User: Which surface of the target, a type 12 methyltransferase from Nitrospinota, does this 65-residue minibinder cover?

Target: MQCLLCHSDSEPFTKSQGRSFHLCRVCQLVFVTPDFLLPETEEKERYLEHENSLENQGYVKMFRDKIEVIQQHCTDIQSVLDYGCGYAPVLCALLEREGYSATGYDSYFFPEWEDAAGYDLIVSTEAFEHFRNPRKELERIEAAINDAGYLAVMTKWYPVKDKQPDANAFQSWYYQRDPTHIVFYGPATFAWIADHLGMKSVYDNAFDFVIMRKTNAAEII

Starting binder: MSEAEDRRLAREAAAKVGVDIDSDEGLDRLIDLAMEGEVPVSEEETQELLAAVHRYMYRRKRRER

Folding the sequences together gives this model.
């Protein structure tokens, strides 16, 4: 079966709760086979249930903590895109409080896309694990990042043992049990993404957050 | 939910706590009061209000750009 991200060969990895997972041999993306994807109407209903629980101090603190890390590792940011902003664009509001110009995109709730728009930072929180076509989403994201701009991604990294995805730990891992979570990322996957998009990592915490910077044309030479 | 409905929910809540929704500061204050449990509505209504205020504030700011 072809990898959803790099299009290389994939192999059976594990099964859990009636879903089958494949592992890409090249980028180590773990993904659900197509027969187990939720209908889009059911997926949207689950997103609305998540949003109805978001407006507490814990989520705001989590977003503020990520903004702090961004401010420590990113420079010259004015325009920000929240990629997968959800039903209520809370992160956009927090970014605006910090003086950024924030735009939200969400395929269900804020689907308008400006082809000519460019951003100094694209932030995506709790969205990457839902991408039905991660290759297309990432290429769209890359095209929208200004020169020397940044991509910041928050998504749980799958468990690893001896630098390989750990199938036994994955099978008991709560993050794969959500039926809307269909693609999963590890260290090798983000290394592949950075290389494919012409970016380099400037920060990661090795479990759920990575920041990459777009290499400008002068640095390629 | 429509922007008109989001605005109506925000205005009704703002009236209960004496804040203004015609400014960014007023909307931010309404959000803060709602998160602190200071708007006199149920917990379910609070979550609905927060979502409505965030959507309204976002769309309002986009028009002002």

Reply: It covers a patch running from the target's E55, Q57 and V60, across Y87 to R97, to the strand S101–G104 and nearby F110. The binder meets it with its second and third helices. Nothing here has been made or tested; structures and binding effects alike are computed.

User: Assume the binder's Q47→M is introduced. Is binding predicted to drop?

Reply: No, it's predicted to stay level. Glutamine, in the third helix, rests against the target's E55. Methionine keeps that contact and adds S53, to no clear advantage, so the start remains the running best.

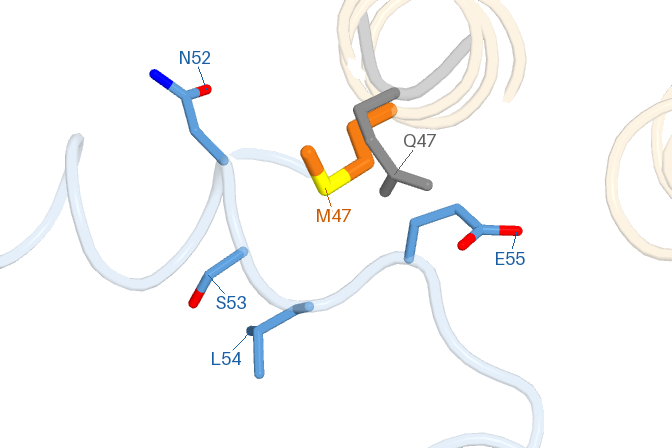
Q47→M near the target's N52 to E55, with the old side chain gray, the new one orange and target residues blue. Throughout, dashed lines are the polar contacts of just the one model drawn; some don't hold up in repeat predictions, and the text doesn't count them.

User: Any predicted benefit from Y58→R?

Reply: None. It's a severe liability. This third-helix tyrosine lies against the target's P89, C92, T103, G104 and F110 and hydrogen-bonds to the G104 backbone. The arginine variant cannot be placed reliably, probably because a flexible, charged chain replaces a broad ring poorly.

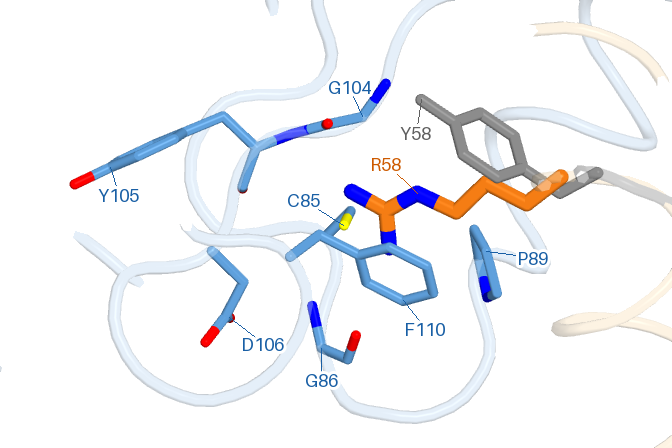
Y58→R overlaid on the earlier pose, near the target's P89, G104 and F110.

User: Tell me whether R55→E improves the modelled affinity.

Reply: No, it drops steeply. The binder's R55, also in the third helix, leans on the target's Y87, and with glutamate the binding position becomes uncertain. Arginine's long, flat-tipped cation may suit that aromatic ring.

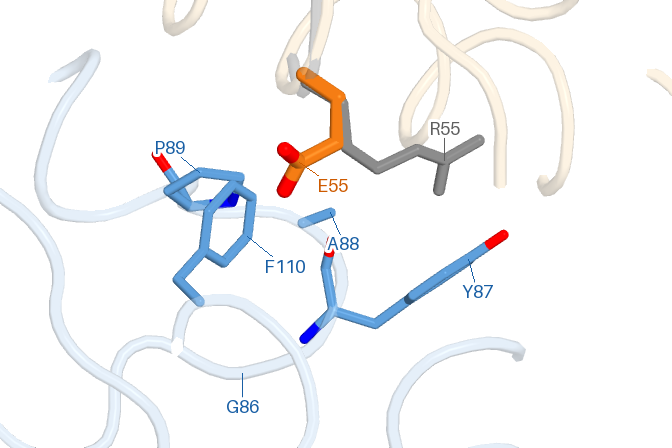
R55→E overlaid on the earlier pose, near the target's Y87 and F110.

User: True or false: K61→N + R62→F makes the binder weaker in the prediction.

Reply: True, much weaker, with no dependable binding geometry. Late in the third helix, K61 forms a salt bridge with the target's E96, and R62 hydrogen-bonds to T103. Asparagine lacks the charge and phenylalanine the donor groups, but their effects can't be separated.

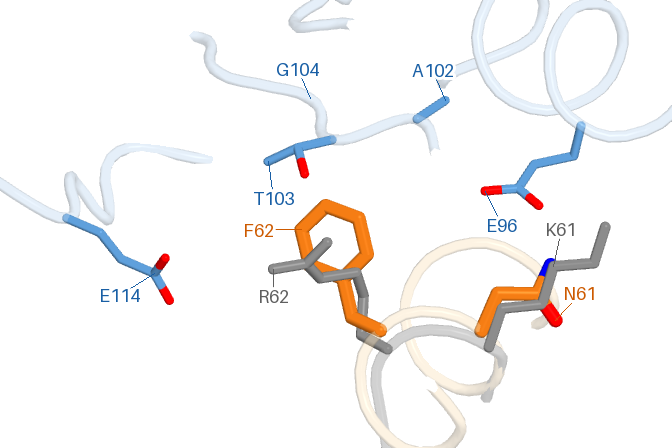
K61→N + R62→F overlaid on the earlier pose, near the target's E96, T103 and E114.

User: Suppose D32→E is introduced. Is binding predicted to fall?

Reply: Yes, sharply. This second-helix aspartate pairs with the target's R97. Glutamate keeps the charge, yet the variant has no trustworthy placement. Its extra length may fit badly, though the contacts don't explain so large a loss.

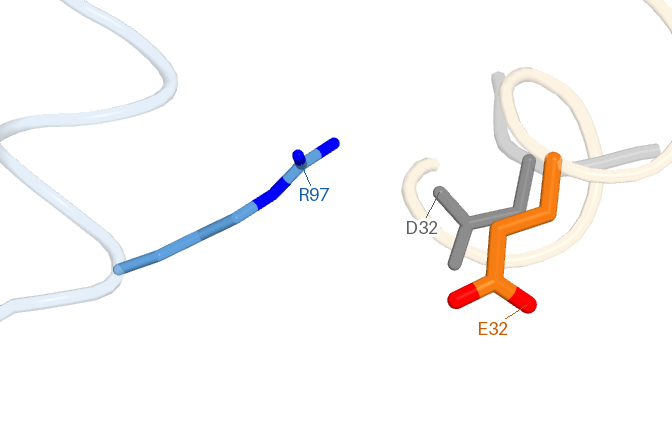
D32→E beside the target's R97.

User: Is any benefit expected from D32→W + M35→L?

Reply: None; predicted binding is far worse, and the arrangement is unresolved. Tryptophan puts a bulky neutral ring in place of the acid facing the target's R97. Leucine replaces a second-helix methionine touching the target's Q57 and V60. Neither mutation is isolated here.

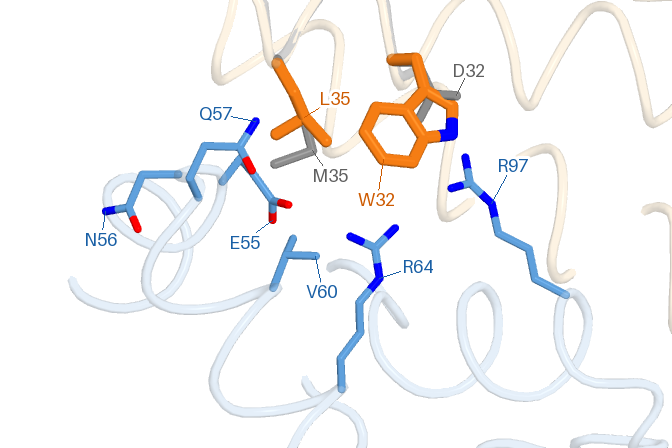
D32→W + M35→L overlaid on the earlier pose, near the target's Q57, V60 and R97.

User: Does R55→Q improve the predicted affinity?

Reply: No, it falls a long way, and the complex is poorly defined. Neutral glutamine fails opposite the target's Y87 too, so glutamate's negative charge probably isn't the whole problem.

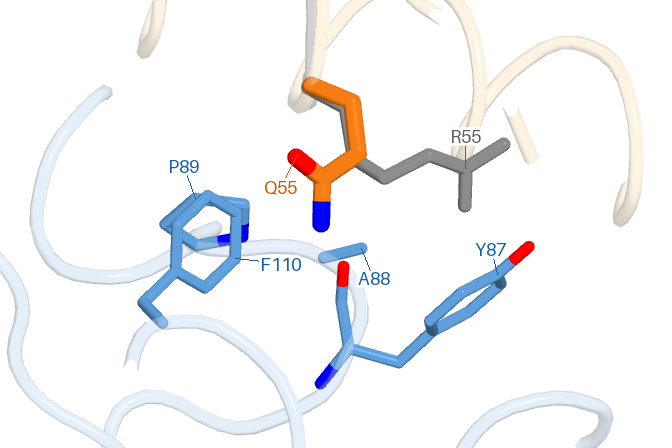
R55→Q overlaid on the earlier pose, near the target's Y87 and P89.

User: True or false: R55→V is predicted to weaken binding.

Reply: True, greatly, again without a reliable placement. Valine is hydrophobic but short and a poor helix former. All three replacements lack arginine's reach and positive charge, either of which may matter beside the target's Y87.

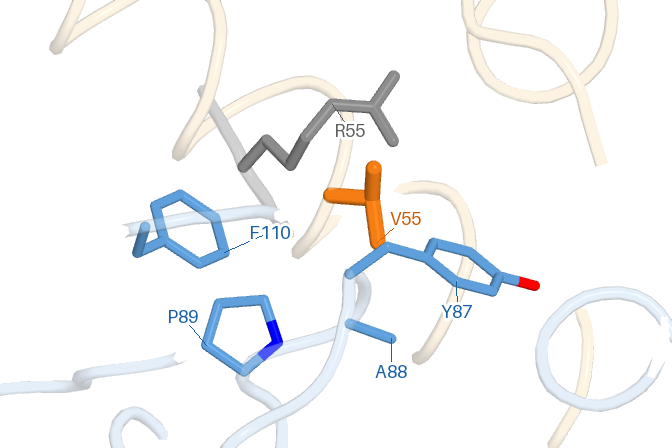
R55→V near the target's Y87, A88, P89 and F110.

User: Assume H54→Y is introduced. Is binding predicted to drop?

Reply: No, it's predicted to rise, making this the running best. Histidine, midway along the third helix, touches the target's V90. Tyrosine reaches A93 as well, plausibly covering that nonpolar patch better. The binder's Q47 also gains contact with the target's S53 and L54, including a hydrogen bond to the L54 backbone. Meanwhile, the target's R97 loses its salt bridge to D32 and its hydrogen bond to the D28 backbone.

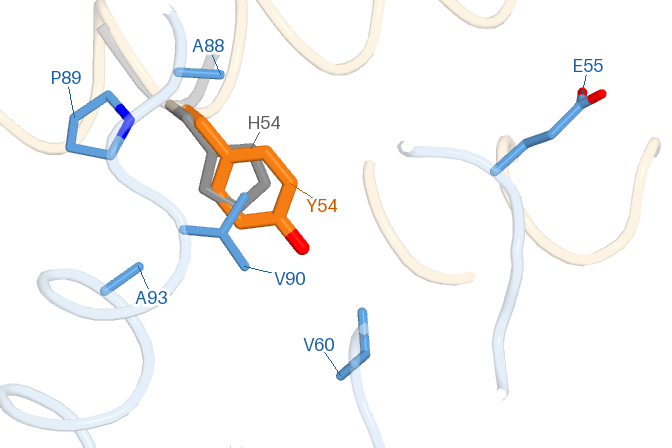
H54→Y near the target's V90 and A93.

User: Any predicted gain from R62→H on that background?

Reply: No benefit, no harm. Arginine here hydrogen-bonds to the target's T103 and forms a salt bridge with E114. Histidine bonds to the A102 backbone instead, which may compensate. R62 stays.

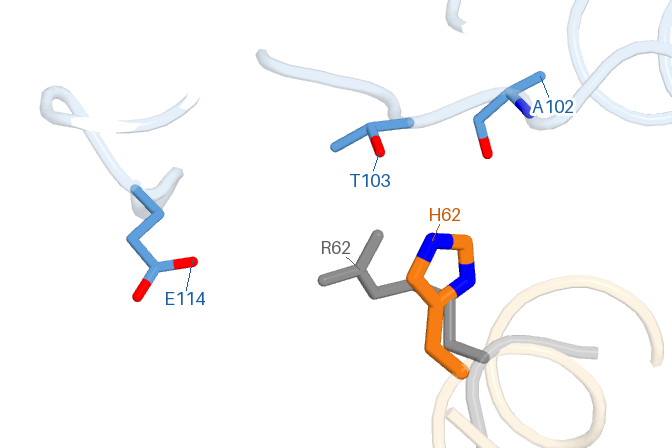
R62→H near the target's A102, T103 and E114.

User: Tell me whether M35→Y raises the computed affinity.

Reply: No, it holds steady. Tyrosine keeps methionine's contacts with the target's E55, Q57 and V60 and hydrogen-bonds to the L54 backbone. However, the binder's Q47 lets go of the target's S53 and L54, possibly cancelling the gain. The mutation isn't kept.

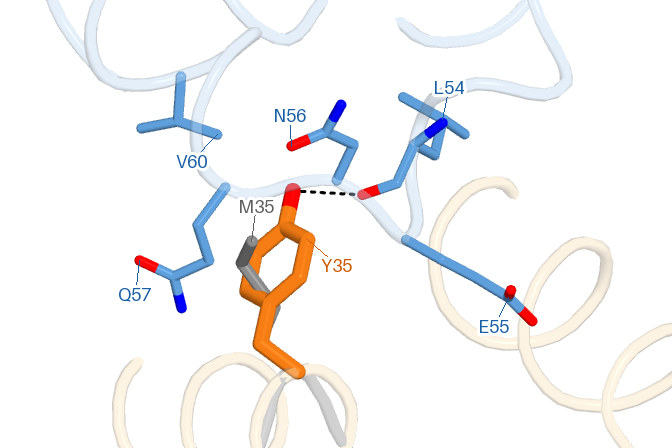
M35→Y near the target's L54, E55, Q57 and V60.

User: True or false: Q47→T makes the predicted binding weaker.

Reply: False; it barely shifts, and Q47 stays. Threonine touches the target's N52 and E55 but gives up S53 and L54, and the binder's L50 also leaves L54. A close approach between the binder's E43 and the target's E55 disappears, and relieving that repulsion may offset the losses.

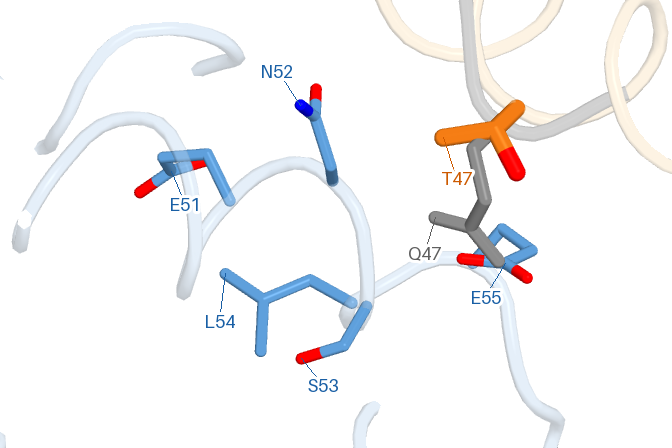
Q47→T near the target's E51 to E55.

User: Suppose M35→L + Q47→K goes in. Is binding predicted to fall?

Reply: No, it's predicted to strengthen, and both mutations join Y54 in the running best. Leucine sits against the target's N56, Q57 and V60, trading E55 for N56, and its backbone hydrogen-bonds to the target's Q57. Lysine only grazes N52 and E55, though its charge may suit the latter. The binder's L50 loses the target's L54, while D28 and D32 regain their lost bonds to R97. Neither mutation can be credited alone.

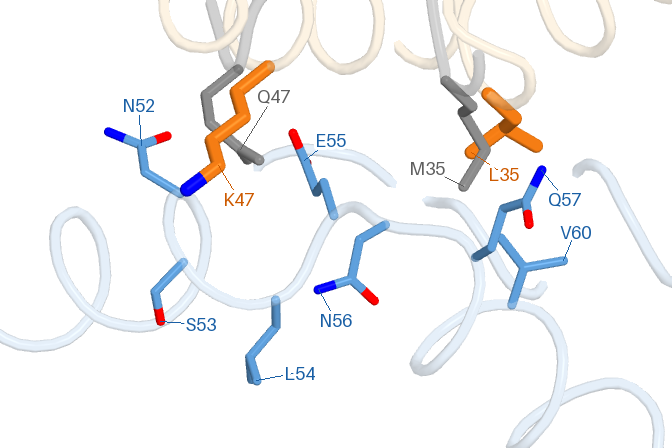
M35→L + Q47→K near the target's N52, E55, N56, Q57 and V60.

User: Is any benefit expected from R62→H now?

Reply: No benefit, no harm, so R62 remains. Histidine gives up arginine's bonds to the target's T103 and E114, but still touches T103 and bonds to the A102 backbone. The binder's R59 loses contact with F110, and its R65 loses contacts with S101 and A102. This end of the interface seems to tolerate some rearrangement.

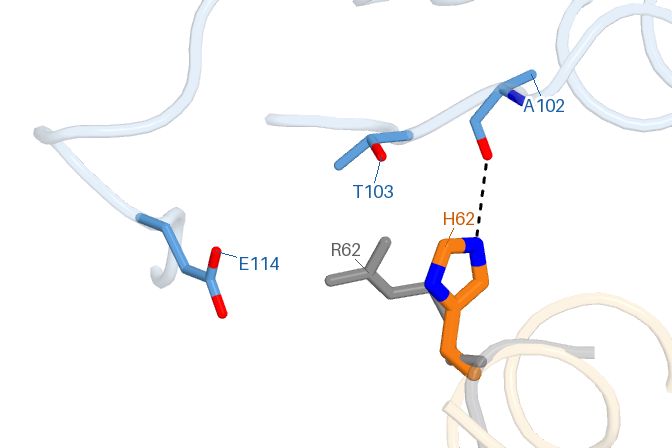
R62→H beside the target's A102, T103 and E114.

User: Does the binder's M57→Q improve the modelled affinity?

Reply: Yes, it improves, and this variant becomes the running best. Both side chains, in the third helix, only brush the target's A93, and the binder's D28 loses its backbone hydrogen bond to R97. The contacts don't explain the gain.

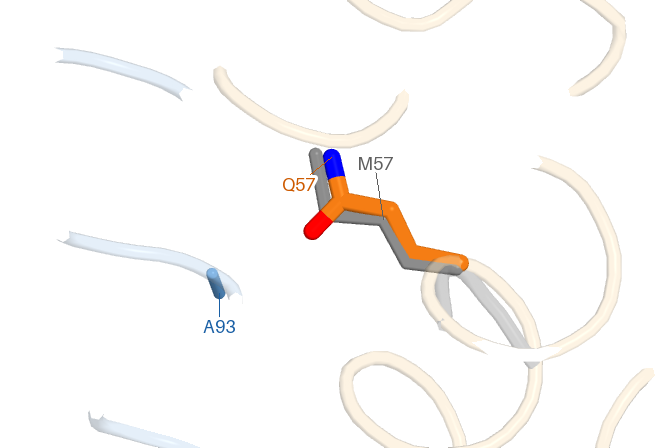
M57→Q beside the target's A93.

User: True or false: T46→R is predicted to weaken the binder's hold.

Reply: False; it hardly changes. Threonine, early in the third helix, has no consistent target contact. Arginine just skims the target's E55, perhaps too loosely for their opposite charges to help. T46 stays.

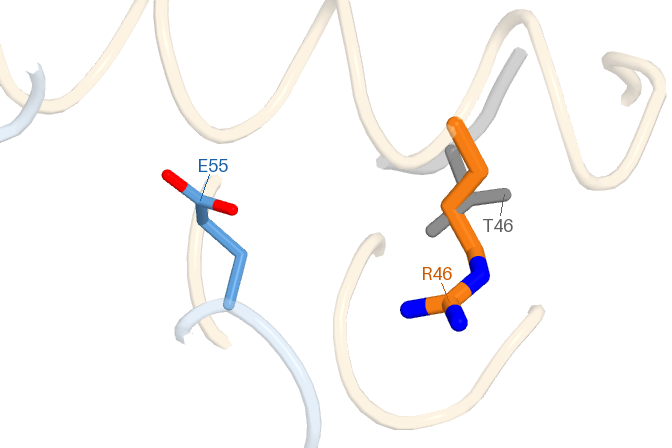
T46→R near the target's E55.

User: Assume D32→R is introduced. Is binding predicted to drop?

Reply: Yes, heavily, leaving no credible placement. The acid paired with the target's R97 becomes a like charge. Repulsion is plausible, but glutamate fails here too, so aspartate's compactness may also matter.

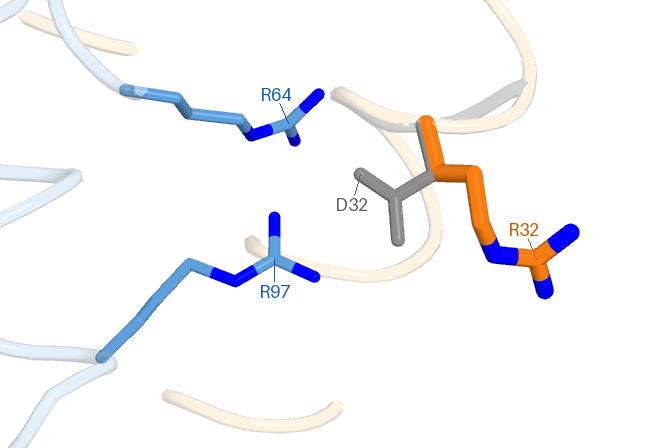
D32→R overlaid on the earlier pose, near the target's R64 and R97.

User: Any predicted benefit from L35→Q + Y58→K?

Reply: None. It's a major liability, with the binding geometry in doubt. Glutamine brings a polar group toward the target's V60, and lysine replaces the ring lying against P89, C92 and F110. The earlier Y58→R result makes the lost ring a suspect, but glutamine may contribute.

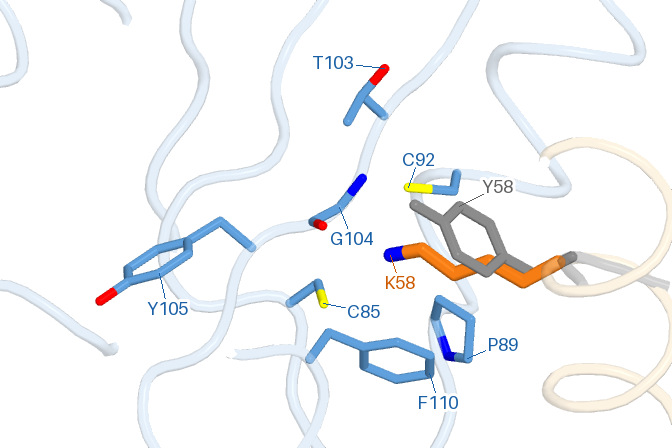
Y58→K overlaid on the earlier pose, near the target's P89, C92, G104 and F110.

User: Which design comes out best overall?

Reply: The one carrying M35→L + Q47→K + H54→Y + M57→Q. It is predicted to bind far better than the start, with a confidently modelled interface.

Final binder: MSEAEDRRLAREAAAKVGVDIDSDEGLDRLIDLALEGEVPVSEEETKELLAAVYRYQYRRKRRER

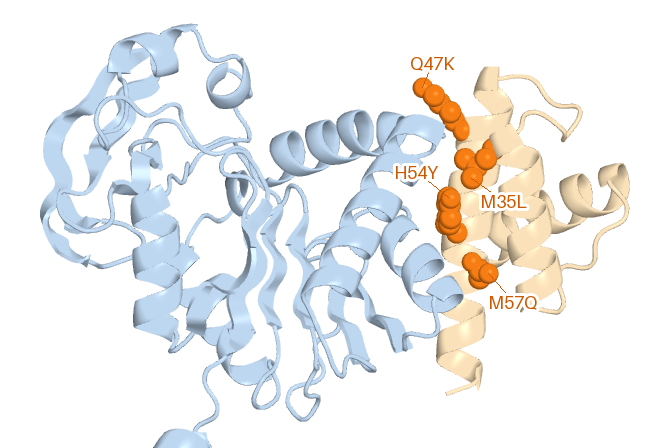
The final complex, with the target pale blue, the binder pale orange and the side chains that differ from the start as orange spheres.

User: What does this target want from a binder?

Reply: The predictions favor an aromatic core on the binder's third helix: Y58 against the target's P89, C92 and F110, bonded to the G104 backbone, and Y54 over V90 and A93. Between them, the binder's R55 touches the target's Y87 and, in the final design, bonds to its backbone.

Around that core, they favor complementary charges, with the binder's D28 and D32 facing the target's R97, and K61 and R65 facing E96. Binder position 62 accepts arginine or histidine, both able to hydrogen-bond to the target's strand. Position 35 suits a hydrophobic or aromatic side chain near V60, with leucine favored alongside K47. Positions 46 and 47 are forgiving, and glutamine is preferred to methionine at 57 for unclear reasons.

The predictions argue against swapping the binder's Y58 for a flexible cation, shortening R55, lengthening D32 or reversing its charge, and removing the positive charges at 61 and 62 together.